Side-chain replacements in a nanobody modelled against ClpS

The starting design was a 115-residue nanobody that sat with all three CDR loops against the helices and an adjoining loop of cyanobacterial ClpS, the adapter protein of the ATP-dependent Clp protease. None of these binders was made or assayed, so all structures and binding effects are predictions.

Target sequence: MATETLVKPSVTPKHMPMYRVLLHNDDVNTMEYVVQVLVKVIPAMMPPQATEIMLEAHHNGVAVVIVVPREHAEFYCEQLRQHGLTSSIEPER

Starting nanobody, numbered sequentially: QLQLVESGGGLVQAGGSMRLSCAASRNIIDSLVGWHRQAPGKQRELVAKISLDYTKYADSVKGRFTISRDNTKNTVYLQMNSLKVEDTAVYYCAASFWGRSPPYWGQGTQVTVSS

In silico complex, binder last:
């Protein structure tokens, strides 16, 4: 007796790789401008949060701005760079 | 170049109030300004800081001290209320700018709280 086994494609949970968007310190911008750009570019960013991120980069040379999927991270990084900030991305660990 | 001059220190009774001033030789609106203090035998510690409209305080002074600034006078203030003997220290003003290190420091002003 031959039976045709109906095999449904399994849906494997996808682990979406996450990336950190980094803000680096620089010697050309003002604190106020850095905060304004963060609020403008980053969704749901509020001025107190942006100020803390800016101050972290000020003290440590670098701060994490947001953690998002790669394509979003690339977009935000490019937007920050277009506004004259120094930004990069790296994989979240 | 930036020069910072602290003033307003002196002797005060416990429970009293005092206002310190940090006068800057030029505009400091776009800087991080901090008040620090150093008590005898202790390390210098941050008391309060201000950047733009953002302020933060050490837990030991929260609710008693207020940092503020007058950008028209290039001056940052520390209003100290309900003073305690433990607040006795030399108080220093420091300012730093984005991308520039180290901070500029004032010479300090002595605050002595007597019981």
């Amino acid at each position: 007796m031959a039976t045709e086994t109906l095999v449904k494609p399994s849906v494997t949970p996808k682990h979406m790789p996450m990336y950190r968007v980094l803000l680096h310190n620089d010697d050309v911008n003002t604190m106020e401008y850095v905060v304004q750009v963060l609020v403008k570019v980053i969704p749901a960013m509020m001025p107190p949060q942006a100020t803390e991120i800016m101050l972290e980069a000020h003290h440590n040379g670098v701060a994490v701005v947001i953690v998002v999927p790669r394509e979003h991270a690339e977009f935000y990084c490019e937007q920050l760079r277009q506004h004259g900030l120094t930004s990069s991305i790296e994989p979240e660990r | 170049q930036l020069q910072l001059v602290e003033s307003g220190g002196g002797l005060v009774q416990a429970g009293g109030s005092m206002r310190l001033s940090c006068a800057a030789s030029r505009n400091i609106i776009d800087s991080l300004v901090g008040w620090h203090r150093q008590a005898p035998g202790k390390q210098r510690e941050l008391v309060a800081k201000i950047s733009l409209d953002y302020t933060k305080y050490a837990d030991s002074v929260k609710g008693r001290f207020t940092i503020s600034r007058d950008n028209t006078k290039n001056t940052v203030y520390l209003q100290m209320n309900s003073l305690k003997v433990e607040d006795t220290a030399v108080y220093y003003c420091a300012a730093s700018f984005w991308g520039r290190s180290p901070p500029y420091w004032g010479q300090g002003t002595q605050v002595t709280v007597s019981s």

In CDR1, D30 hydrogen-bonded to the backbone of target M31 and E32, while L32 lay against target M31 and L55. CDR2 set S51, L52 and Y54 against the helices. In CDR3, S96 and G99 made hydrogen bonds on either side of W98, which nestled among target N25, D26, N29, M31, V34, M54, A57 and H58. Each mutant was built from, and compared with, the best design so far, called the working design.

The first mutant, G99S/R100E, showed a large decrease in predicted affinity. The G99 backbone had hydrogen-bonded to target N25, and R100 had grazed target H58. The mutant could not be placed reliably, perhaps because of lost glycine flexibility or the new negative charge near target D26 and D27.

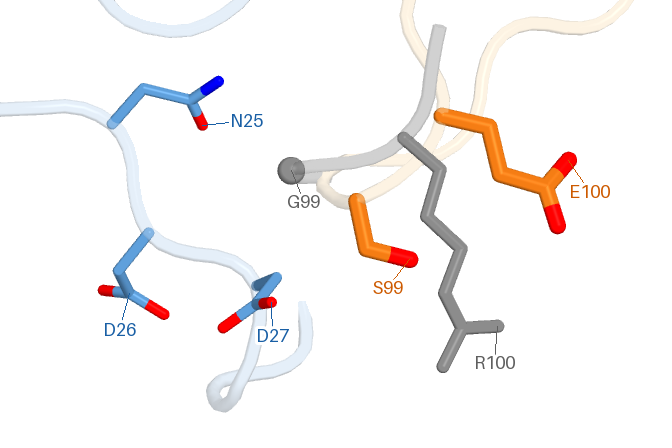
G99S/R100E near target N25, D26 and D27, with old side chains gray, new ones orange and target residues blue. Only one of the repeated predictions is pictured each time, with dashes for its possible hydrogen bonds; the description keeps to bonds found in a majority of the models.

S31R/L32D/G99D was expected to reduce affinity greatly and gave no dependable model of the complex. Binder L32 had rested on target M31 and L55, a greasy surface poorly suited to aspartate, although the other replacements may have contributed.

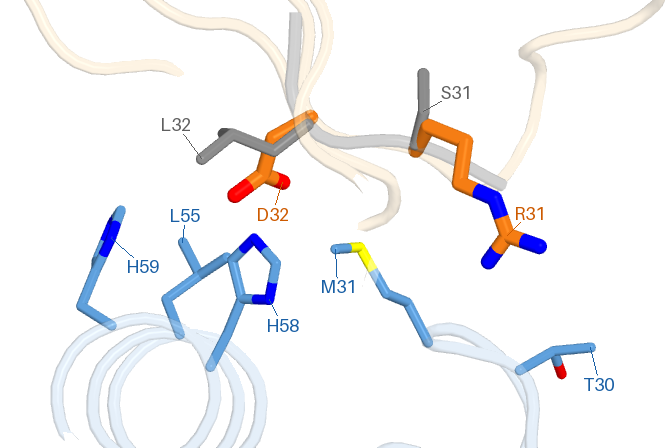
L32D and S31R, overlaid on the earlier pose, near target M31 and L55.

With G99N alone, predicted affinity decreased sharply. The binding geometry became uncertain, and with it the backbone bond to target N25. This suggested that the position needs glycine's small size or unusual backbone angles.

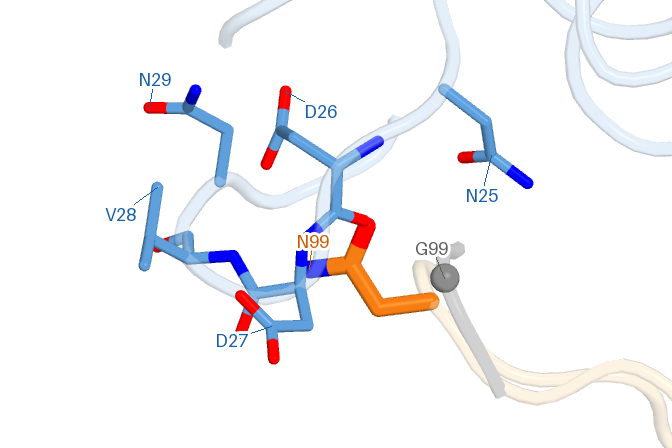
G99N, overlaid on the earlier pose, beside target N25 and D26.

S96M caused a steep decrease in predicted affinity. Serine had hydrogen-bonded to target H58, whereas the mutant found no convincing fit. Methionine lacks the hydroxyl and may have been too long for the space.

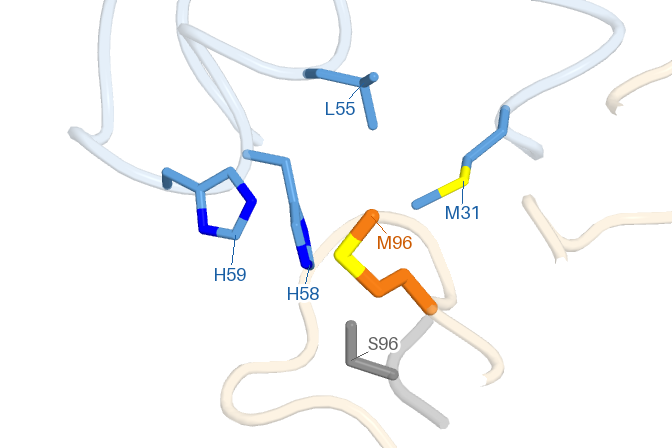
S96M near target L55, H58 and H59.

L52R was expected to reduce affinity severely. Leucine had lain against target E32 and V35. Arginine might have paired with that glutamate, but no reliable arrangement emerged, suggesting that nonpolar contact mattered more here.

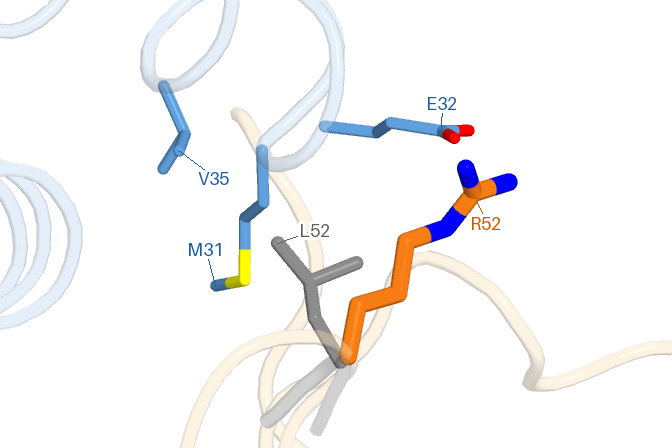
L52R, overlaid on the earlier pose, near target E32 and V35.

S31A/P102D produced a large increase in predicted affinity and became the working design. Binder residue 31 only brushed target M31 before and after, residue 102 had no lasting contact in either form, and W98 lost its bond to the backbone of target D26. The contacts did not explain the gain, and neither replacement could be credited alone.

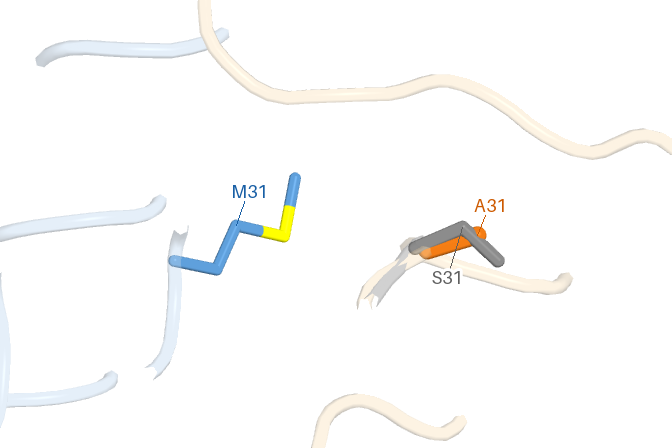
S31A beside target M31.

When W98G was introduced, predicted affinity decreased drastically. Tryptophan had filled the pocket between the target's loop and helices and hydrogen-bonded to target D26. Glycine presumably left that space empty, and the nanobody had no well-defined placement.

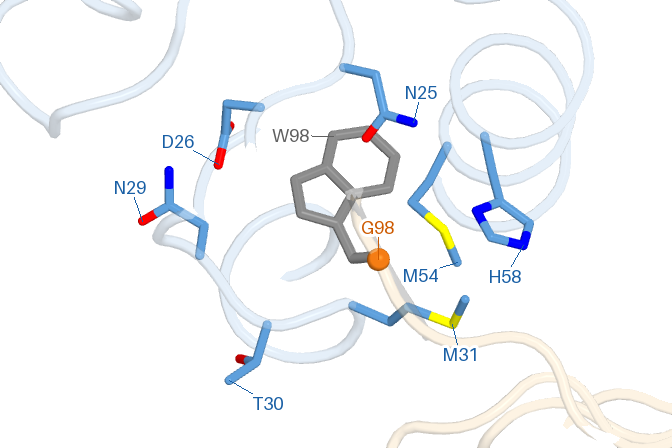
W98G, overlaid on the earlier pose, among target D26, M31, M54 and H58.

K49F/S51N/S96N was expected to reduce affinity substantially. In the working design, K49 had skimmed target H59, S51 had met target L55, and S96 had bonded to target H58. The mutant's orientation was unresolved; enlarging both serines may have crowded the helix.

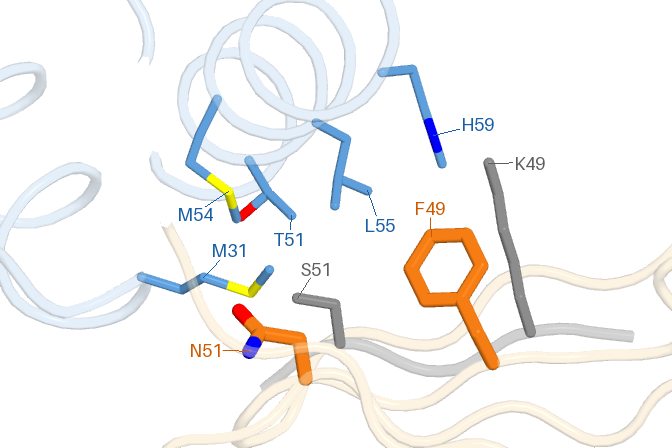
S51N and K49F near target L55 and H59.

S51V was expected to enhance affinity and was carried forward. Valine kept serine's contact with target L55 and also reached target M31. A compact nonpolar side chain probably matched this hydrophobic patch better than a hydroxyl, which is costly to bury without a partner.

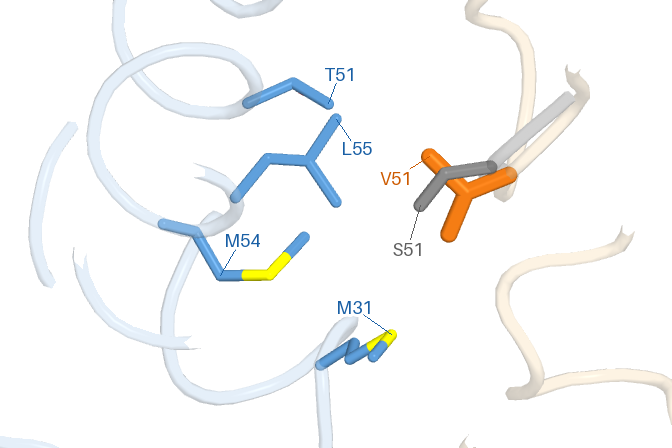
S51V near target M31, M54 and L55.

For D30F/A31T/L52K, predicted affinity decreased greatly, and no trustworthy complex was obtained. D30 had touched target T30, and A31 had made only glancing contact. Any relief of repulsion between D30 and target E32 was evidently outweighed, possibly because lysine, like arginine earlier, put a charge where L52 had met target V35.

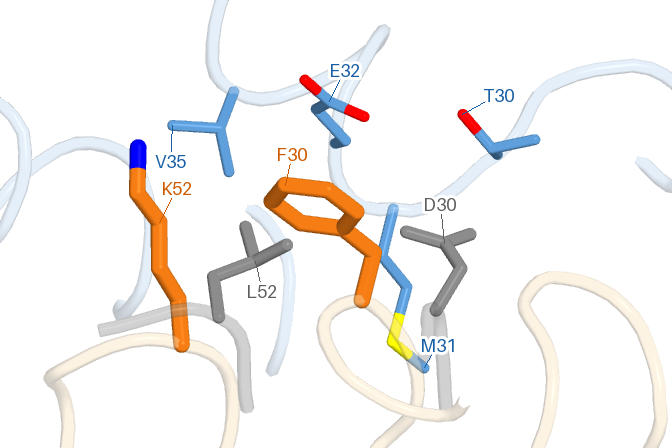
D30F and L52K near target T30, E32 and V35.

I29A/A31W/F97Q increased predicted affinity, and all three replacements entered the working design. Binder residue 29 still made no persistent contact, residue 31 still grazed target M31, and residue 97 still grazed target M31 and H58. W98 lost a contact with target T30. Nothing in these contacts accounted for the improvement.

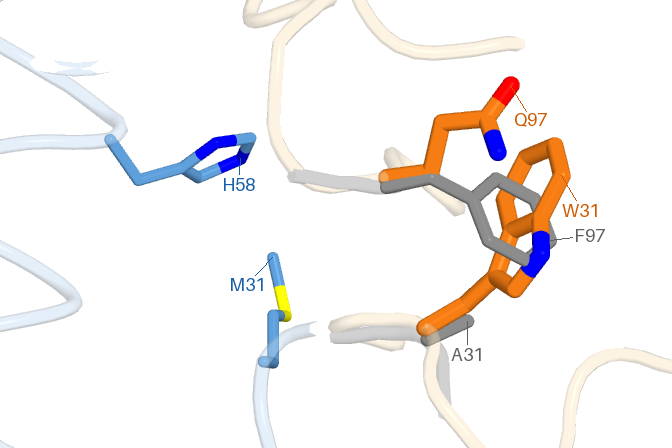
F97Q and A31W near target M31 and H58.

D30S/Y54V/S101G was expected to reduce affinity strongly. Serine lost the bonds that D30 had made to the backbone of target M31 and E32. Valine kept only target T51, giving up tyrosine's contacts with target E52 and L55, including the hydrogen bond to the glutamate. Glycine lost the contact of S101 with target H58. Together these losses apparently outweighed a new contact between W98 and target L23.

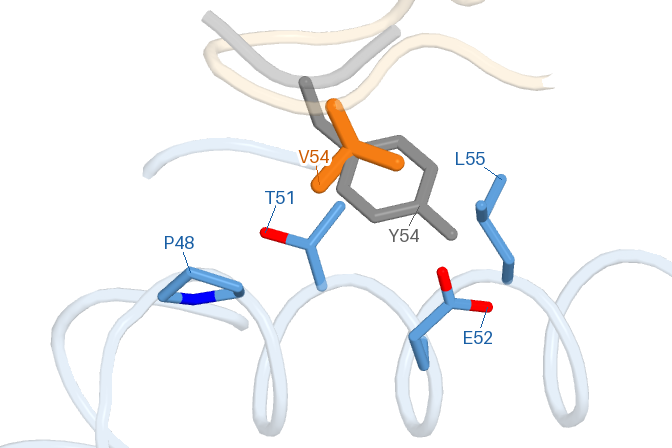
Y54V near target T51, E52 and L55.

Q97F/W98G brought a sharp decrease in predicted affinity and left the binding mode undetermined. Q97 had touched the target only lightly, and earlier working designs had tolerated phenylalanine there, so emptying the tryptophan's pocket was the likelier cause.

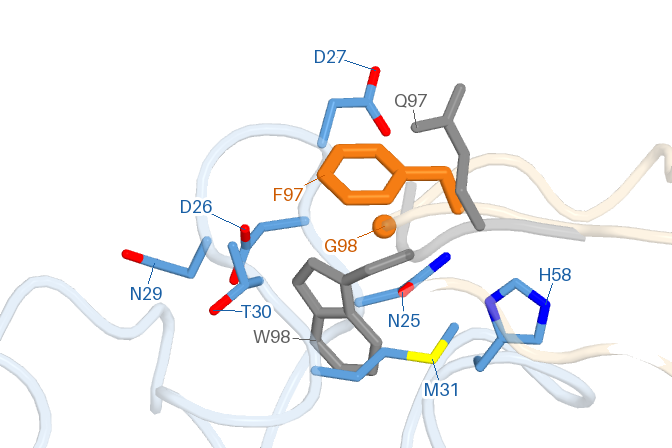
W98G and Q97F near target D26, M31 and H58.

With Y54I/W98Q, predicted affinity decreased steeply and no credible fit remained. Y54 had bonded to target E52, and W98 to target D26. Isoleucine's side chain cannot hydrogen-bond, and glutamine, which can, probably could not replace the broad surface of the indole ring.

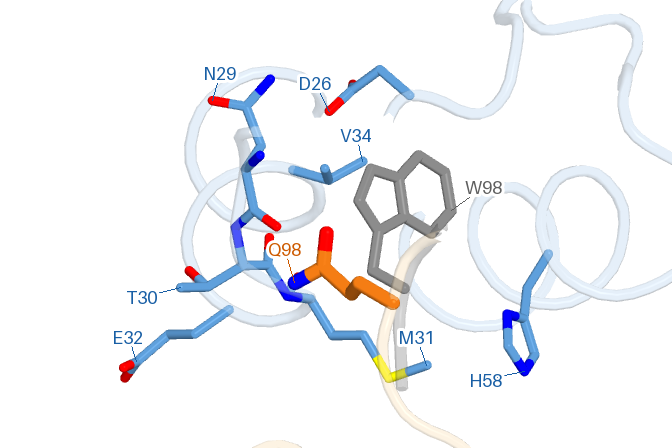
W98Q, overlaid on the earlier pose, among target D26, M31, V34 and H58.

K49R/V51L was expected to reduce affinity greatly. K49 had by now only a slight contact with target L55, while V51 fitted against target M31 and L55. The mutant could not be positioned with confidence. Leucine may have overfilled the valine's space, although arginine's effect was not separated.

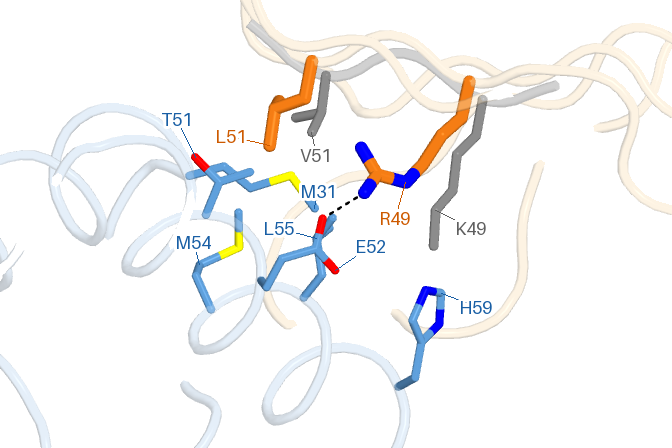
V51L and K49R near target M31, L55 and H59.

L32I/K49R/G99K gave a large decrease in predicted affinity, with no settled geometry. G99 had been making backbone bonds to both target N25 and D26, and its loss fitted the G99N result. Reshaping L32 against target M31 and L55, or altering K49, could also have mattered.

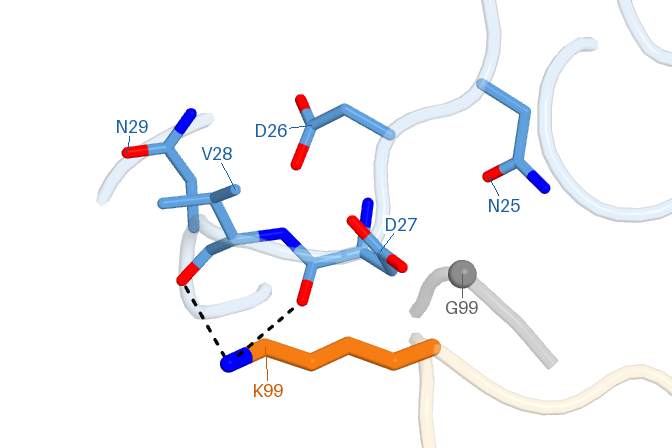
G99K beside target N25, D26 and D27.

For L52F/S96D, predicted affinity decreased sharply. Yet phenylalanine added contacts with target M31 and M54, aspartate kept a hydrogen bond to target H58, the Q97 backbone gained one to that histidine, and W98 reached target L23. V51 did lose target M31, but the contacts offered no clear explanation. Crowding or the burial of a charge may have been responsible.

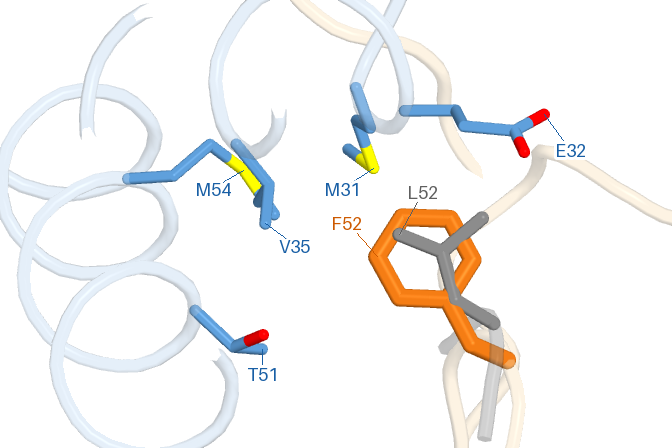
L52F among target M31, E32, V35 and M54.

W98G, repeated in the current working design, was again expected to reduce affinity drastically. Without the ring and its bond to target D26, no reliable complex emerged. The intervening replacements had apparently not lessened the dependence on tryptophan.

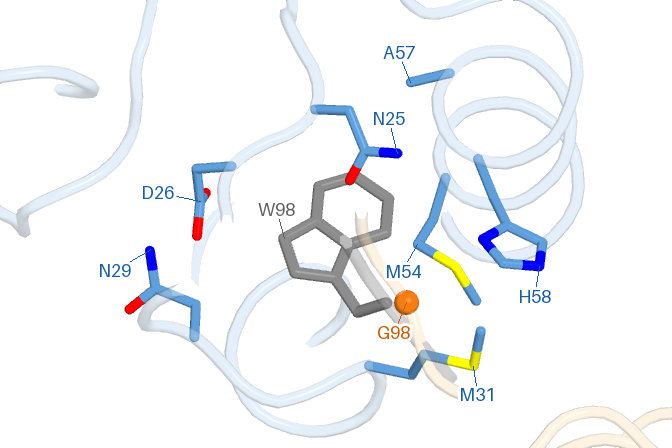
W98G, overlaid on the earlier pose, among target D26, M54, A57 and H58.

Q97F/W98F led to a large decrease in predicted affinity. F98 retained most of the pocket contacts but lost target N29 and the hydrogen bond to target D26, while the F97 backbone gained a bond to target H58. Although two residues changed, the result suggested that tryptophan's size and NH group mattered beyond its aromatic character.

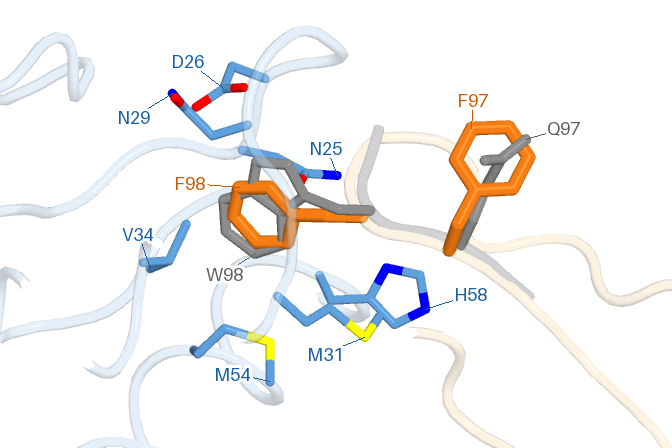
W98F and Q97F near target D26, N29, M31 and H58.

The best design overall therefore carried I29A/S31W/S51V/F97Q/P102D, a combination expected to enhance affinity greatly over the start.

Final sequence: QLQLVESGGGLVQAGGSMRLSCAASRNIADWLVGWHRQAPGKQRELVAKIVLDYTKYADSVKGRFTISRDNTKNTVYLQMNSLKVEDTAVYYCAASQWGRSDPYWGQGTQVTVSS

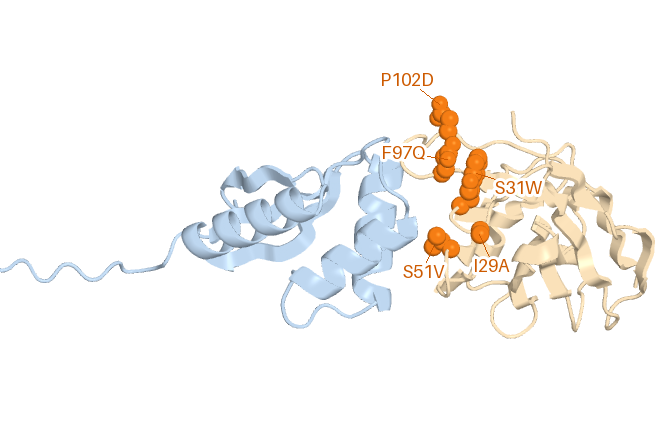
The final complex, with ClpS pale blue, the nanobody pale orange and side chains that differ from the start as orange spheres.

Against ClpS, the predictions favored a binder with W98 filling the pocket and bonding to target D26, flanked by G99 against the target loop and the small S96 and S101 at target H58. They favored modest nonpolar side chains, L32, V51 and L52, over the surface formed by target M31, V35 and L55. Around these, D30 supplied hydrogen bonds to the target backbone, and Y54 supplied a ring and a bond to target E52. Binder positions 29, 31, 97 and 102 made little contact and accepted some very different side chains. The changes to avoid, by these predictions, were shrinking W98, giving G99 a side chain, enlarging S96, and putting charge or extra bulk on the hydrophobic patch.